Researcher: The target is an archaeal ubiquitin-like domain-containing protein: MANQVTVNLKTTKGDWETTFQKSTRVKDVILALKVRFRLPKDSKFTLYNQTLPEIDFEPDRALVNYNVKDGDILVLKEVI

The starting nanobody, numbered sequentially along its chain, is: EVQLVESGGGLVQAGGSLRLSCVASGITIDDNIMAWYRQPPGNERDWVATILDERELYADSVKGRFTVSRDNAKNTLYLQMNSLEPEDTATYYCWDYDDYIWGQGTLVTVSS

Predicted structure:
């Protein structure tokens, strides 16, 4: 689908392959993961693409802003 | 005080349909992140579906068969369950993520 992207989300509690709109904000992807895996509500997380691990996704930006493509592996990282 | 009360569970034959309701009181649930979980007998509570903004997310095992929805005017979250299978037998729980409140659960039994 031209407006959707299927990604592989990796967390310490499990992995999840799912589809989001490309316009989905990073913070909403993180919230979906927090609900799915019951991650601590008060813990902070970022996402990064496995192919470019030095770039943490900013929460108010959309997946499309990071050129996320079908099959990309996005890794959830806790911020200390 | 916030309460979530699930209803609509029961005994249903495989292939049948059932609609669960979760009525909230003490708060409005519009804009809240809400989820359905289920606990099969003797097992851990498993994620079923999430409603987040106007997006719906589903566990692979229920995708295409279950639909989560919300009626803000009735302050109610729904789970429409179609093409039910014996493996769907569980106590179904409503969860308000924003308030960290669970409902009491409603039992769904799917007979072969």
């Amino acid at each position: 689908m031209a407006n959707q992207v299927t990604v592989n989300l990796k967390t310490t509690k499990g992995d999840w392959e799912t589809t989001f709109q490309k316009s989905t904000r990073v913070k909403d992807v993180i919230l979906a993961l927090k609900v799915r895996f019951r991650l601590p509500k008060d813990s902070k997380f970022t996402l990064y693409n496995q192919t470019l691990p030095e770039i943490d996704f900013e929460p108010d930006r959309a997946l499309v802003n990071y050129n996320v493509k079908d099959g990309d592996i996005l890794v959830l990282k806790e911020v200390i | 005080e916030v309460q979530l009360v699930e209803s609509g569970g029961g005994l249903v034959q495989a292939g049948g349909s059932l609609r669960l309701s979760c009525v909230a009181s003490g708060i409005t649930i519009d804009d809240n992140i809400m989820a359905w979980y289920r606990q099969p007998p003797g097992n851990e509570r498993d994620w079923v579906a999430t409603i987040l903004d106007e997006r719906e997310l589903y566990a692979d095992s229920v995708k295409g068969r279950f639909t989560v929805s919300r009626d803000n005017a009735k302050n109610t979250l729904y789970l429409q369950m179609n093409s039910l299978e014996p493996e769907d037998t569980a106590t179904y729980y409503c969860w308000d993520y924003d308030d960290y409140i669970w409902g009491q659960g409603t039992l769904v039994t799917v007979s072969s």

Modeller: None of these binders has been made or tested, so all structures and binding effects are predictions.

Researcher: Is the p.Asp98Glu variant, in CDR3, predicted to be the better binder?

Modeller: No, predicted worse. Either residue hydrogen-bonds through its backbone to target Lys41. Elsewhere, binder Tyr97 gains contact with target Leu31 while binder Trp95 loses target Arg38, so the longer side chain may shift the loop.

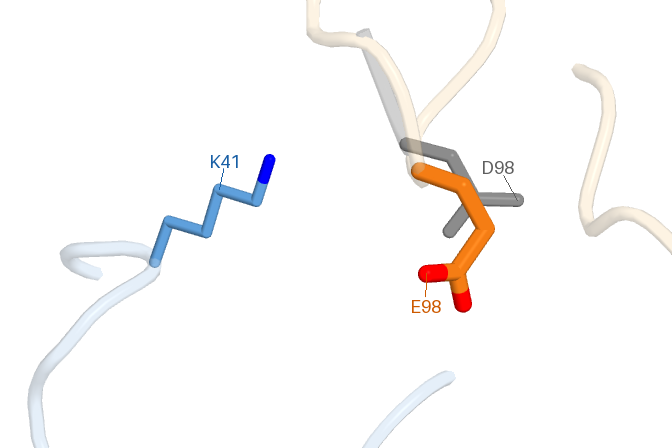
Binder p.Asp98Glu beside target Lys41, with the old side chain gray, the new one orange and the target blue. Throughout, dashed lines are the polar contacts of just the one model drawn; the text counts only contacts that most of the models share.

Researcher: Consider p.Asp98Ile. Does it raise, lower or preserve binding?

Modeller: It lowers predicted binding sharply. No reliable placement of the binder emerges, so the fate of the bond to target Lys41 is unknown. A branched hydrophobic residue may suit this loop poorly.

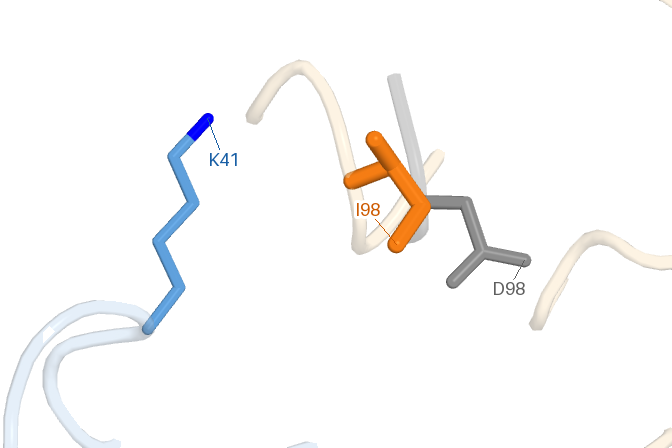
Binder p.Asp98Ile beside target Lys41.

Researcher: Does p.Leu57His, in CDR2, weaken binding?

Modeller: Yes, it is predicted to. Leucine rests against target Trp16, Phe20 and Ala32, while histidine keeps only the aromatic pair. Its polar ring is probably a poorer match for this hydrophobic patch.

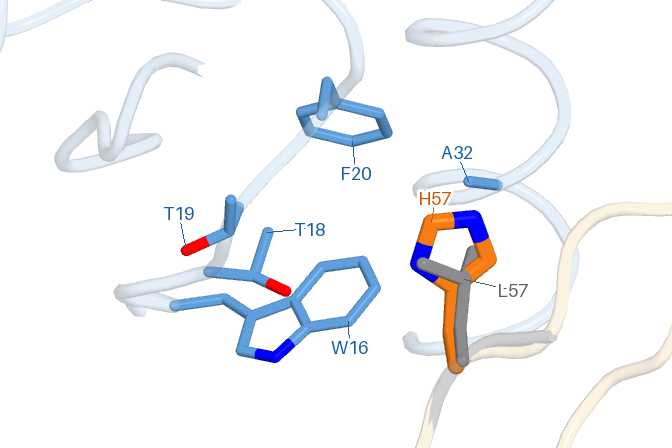
Binder p.Leu57His with target Trp16, Phe20 and Ala32.

Researcher: Does p.Tyr100Phe, in CDR3, help or hurt?

Modeller: It hurts predicted binding. Tyrosine lies against target Lys41, and without its hydroxyl the complex cannot be modelled with confidence. The position may prefer a polar group.

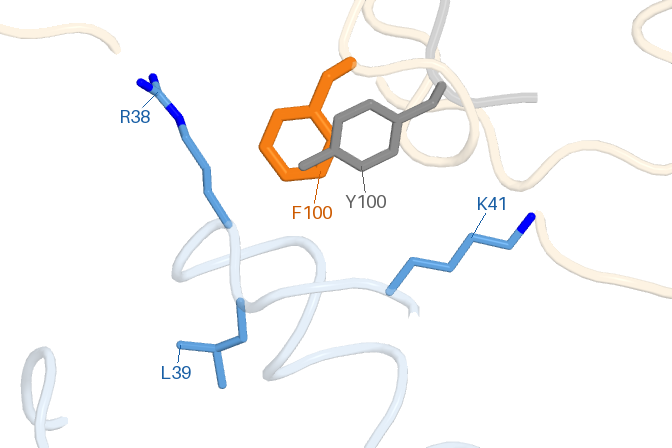
Binder p.Tyr100Phe with target Arg38, Leu39 and Lys41.

Researcher: Is p.Leu57Phe predicted to give the better binder?

Modeller: Yes, predicted better, and it becomes the incumbent, the design that subsequent replacements build on. Phenylalanine meets target Trp16, Phe20 and Ala32 just as leucine does, but its larger nonpolar ring may fit them more snugly.

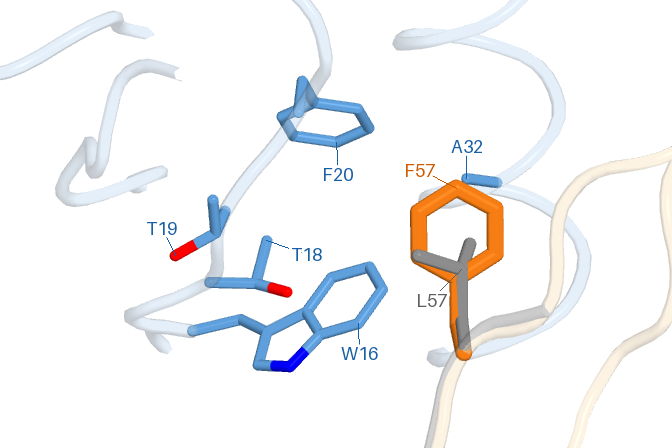
Binder p.Leu57Phe with target Trp16, Phe20 and Ala32.

Researcher: Consider p.Asp98Asn. Does it raise, lower or preserve binding?

Modeller: It lowers predicted binding greatly. The backbone bond to target Lys41 survives, so the contacts do not explain the drop. Asparagine is similar in size but neutral, suggesting that negative charge matters near this lysine.

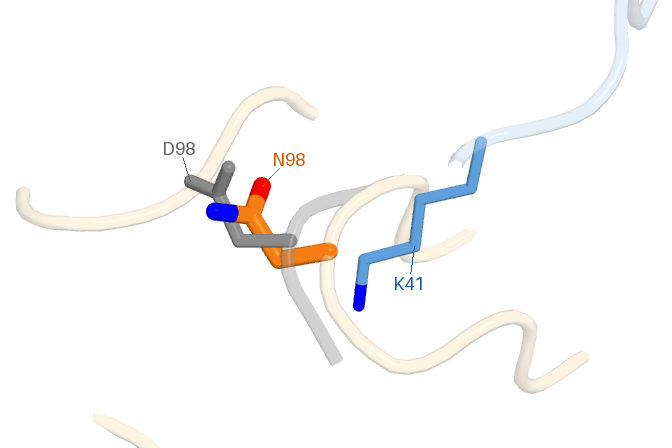
Binder p.Asp98Asn beside target Lys41.

Researcher: Does p.Tyr100Asp weaken binding?

Modeller: No, it strengthens predicted binding and is kept. Aspartate only grazes target Lys41, while binder Tyr97 regains close contact with that lysine. Complementary charge may be worth more here than a bulky ring.

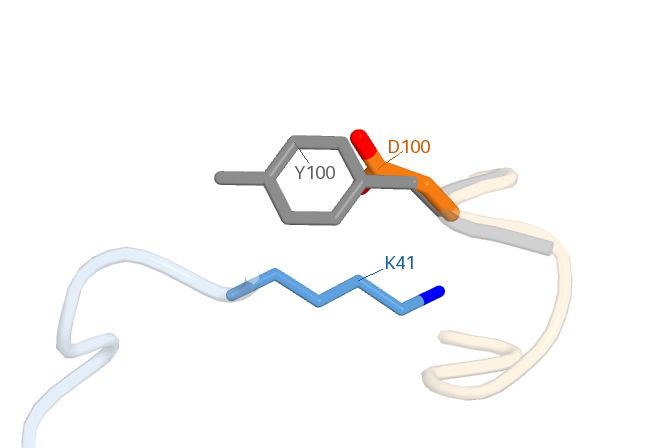
Binder p.Tyr100Asp beside target Lys41.

Researcher: Does p.Tyr97Phe, in CDR3, help or hurt?

Modeller: It helps in the predictions and joins the incumbent. The ring still touches target Lys34, Val35 and Lys41 and adds Leu31, though its backbone hydrogen bond to Lys41 goes. Losing the hydroxyl plausibly suits the helix's hydrophobic face.

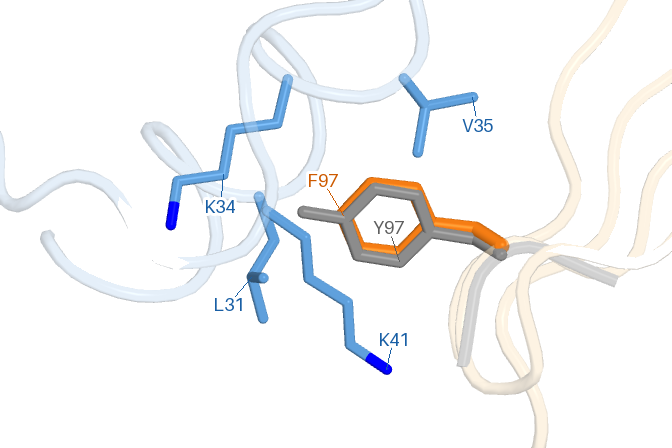
Binder p.Tyr97Phe with target Leu31, Lys34, Val35 and Lys41.

Researcher: Is the p.Glu56Leu variant, in CDR2, predicted to be the better binder?

Modeller: Yes, predicted better, and it is carried forward. Neither residue touches the target consistently, and binder Leu52 loses contact with target Asp28. The contacts leave this gain unexplained.

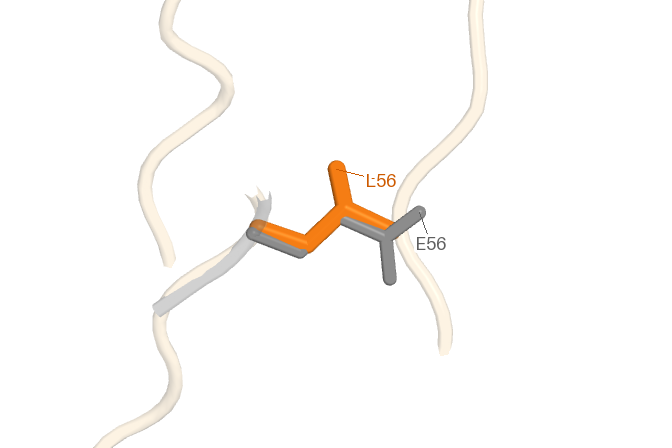
Binder p.Glu56Leu, with no target residue near enough to draw.

Researcher: Consider p.Asn32His and p.Ile33Val in CDR1, with p.Glu54Ser in CDR2. Do they raise, lower or preserve binding?

Modeller: They roughly preserve predicted binding, so the incumbent stays. Binder Ile33 leans on target Leu31, whereas the smaller valine just brushes target Val35. Positions 32 and 54 make no lasting contact before or after. The individual effects cannot be separated.

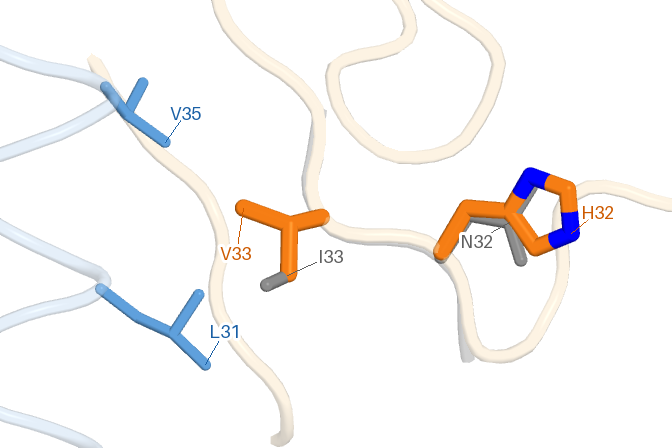
Binder p.Ile33Val and p.Asn32His with target Leu31 and Val35.

Researcher: Does p.Asp30Ser, in CDR1, weaken binding?

Modeller: No, predicted binding looks unaffected, and the replacement is not kept. Neither side chain engages the target steadily.

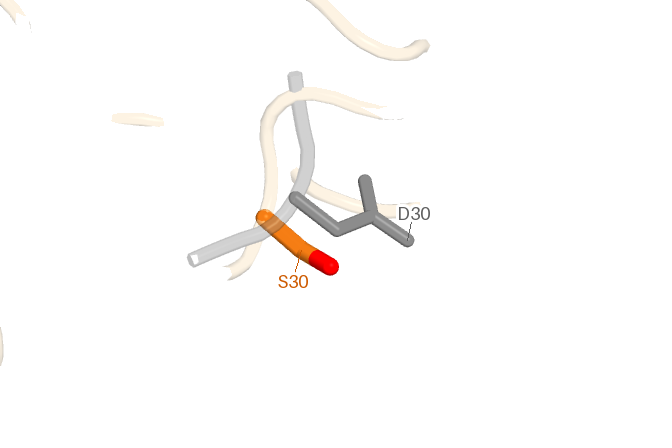
Binder p.Asp30Ser, with no target residue near enough to draw.

Researcher: On the present incumbent, does p.Asp98Asn help or hurt?

Modeller: It again hurts predicted binding badly, despite keeping the backbone bond to target Lys41. The binder's new Asp100 apparently cannot stand in for the charge at 98.

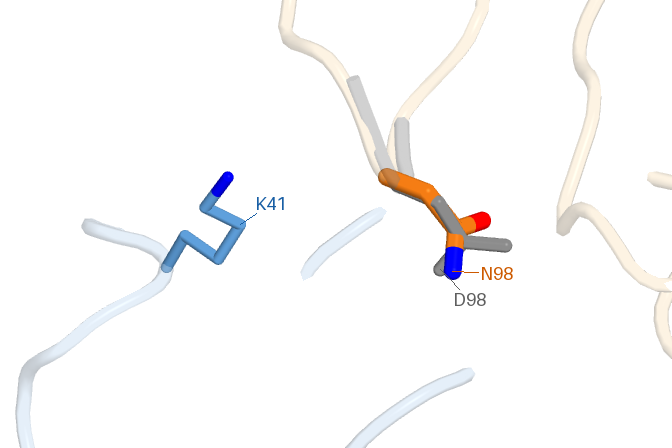
Binder p.Asp98Asn beside target Lys41.

Researcher: Is the variant combining p.Thr28Ile in CDR1 with p.Asp53Gly and p.Arg55Met in CDR2 predicted to be the better binder?

Modeller: Yes, predicted better, and all three are kept. Glycine removes a negative charge close to target Asp28, possibly easing repulsion. Methionine trades arginine's salt bridge with that aspartate for contact with target Thr24. Binder position 28 has no stable contact either way. No single replacement can be credited.

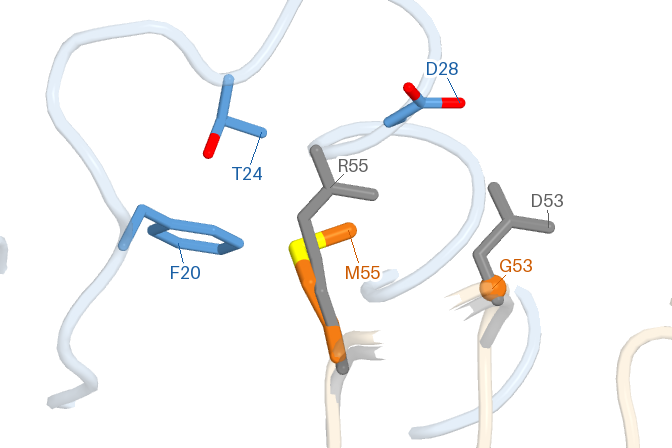
Binder p.Arg55Met and p.Asp53Gly with target Phe20, Thr24 and Asp28.

Researcher: Consider p.Met55Lys. Does it raise, lower or preserve binding?

Modeller: It lowers predicted binding, so methionine stays. Both lie against target Thr24, so the contacts do not distinguish them. Lysine may pay for partly burying its charge, since it forms no salt bridge with target Asp28.

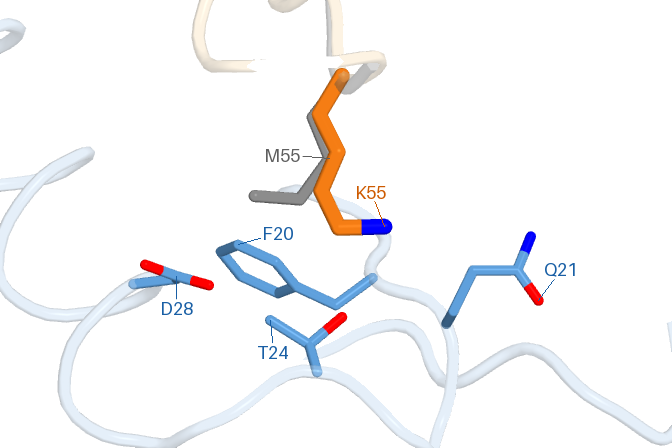
Binder p.Met55Lys with target Phe20, Gln21, Thr24 and Asp28.

Researcher: Does p.Asp30Ser weaken binding in this incumbent?

Modeller: No, modelled binding again looks about the same, and aspartate stays. The position still has no persistent target contact.

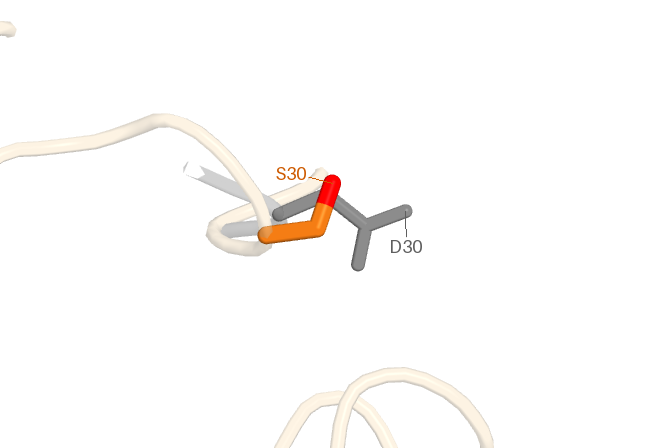
Binder p.Asp30Ser, with no target residue within drawing range.

Researcher: Does the reversal p.Phe57Leu help or hurt?

Modeller: Neither, by prediction, so phenylalanine stays. Leucine keeps target Trp16 and Phe20 but loses Ala32, while binder Met55 now reaches target Phe20. That may compensate, suggesting that phenylalanine's earlier advantage depends on its neighbours.

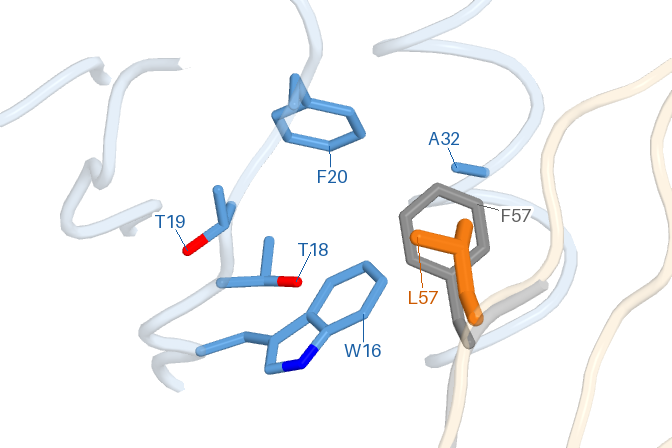
Binder p.Phe57Leu with target Trp16, Phe20 and Ala32.

Researcher: Which design is best overall?

Modeller: The one carrying p.Thr28Ile, p.Asp53Gly, p.Arg55Met, p.Glu56Leu, p.Leu57Phe, p.Tyr97Phe and p.Tyr100Asp. It is predicted to bind far better than the start, with a confidently modelled interface. Its sequence is: EVQLVESGGGLVQAGGSLRLSCVASGIIIDDNIMAWYRQPPGNERDWVATILGEMLFYADSVKGRFTVSRDNAKNTLYLQMNSLEPEDTATYYCWDFDDDIWGQGTLVTVSS

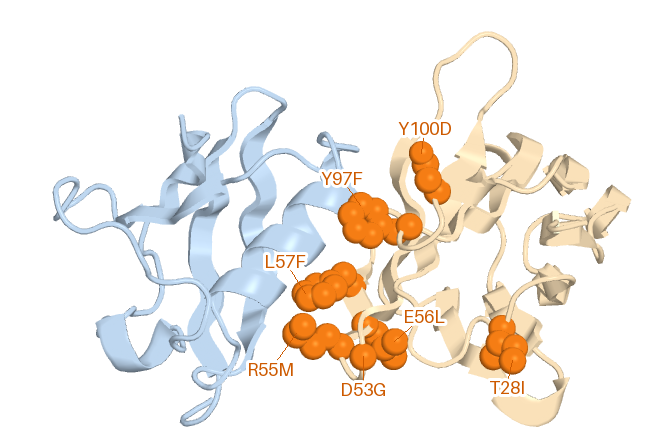
The final complex, with the target pale blue, the binder pale orange and side chains that differ from the start as orange spheres.

Researcher: What does this target want from a binder?

Modeller: The predictions favor hydrophobic cover for the target helix around Leu31, Ala32 and Val35, supplied by binder Ile33, Thr50, Leu52, Trp95 and Phe97. At 97, phenylalanine is preferred to tyrosine. In the framework, which no variant alters, Tyr37 hydrogen-bonds to the backbone of target Val35 and Arg36, Trp47 meets target Trp16 and Arg36, and Trp102 meets target Arg38.

In CDR2, they favor a nonpolar residue at 57 against target Trp16 and Phe20, either phenylalanine or, in the final context, leucine. Methionine suits 55, beside target Thr24. Removing the binder's acid at 56 also helps, for unclear reasons, while removing the one at 53 is supported only in combination.

Near target Lys41, they favor aspartate at binder positions 98 and 100, and at 98 both charge and length appear to matter. They argue against glutamate and especially asparagine or isoleucine at 98, as well as phenylalanine at 100, histidine at 57 and lysine at 55.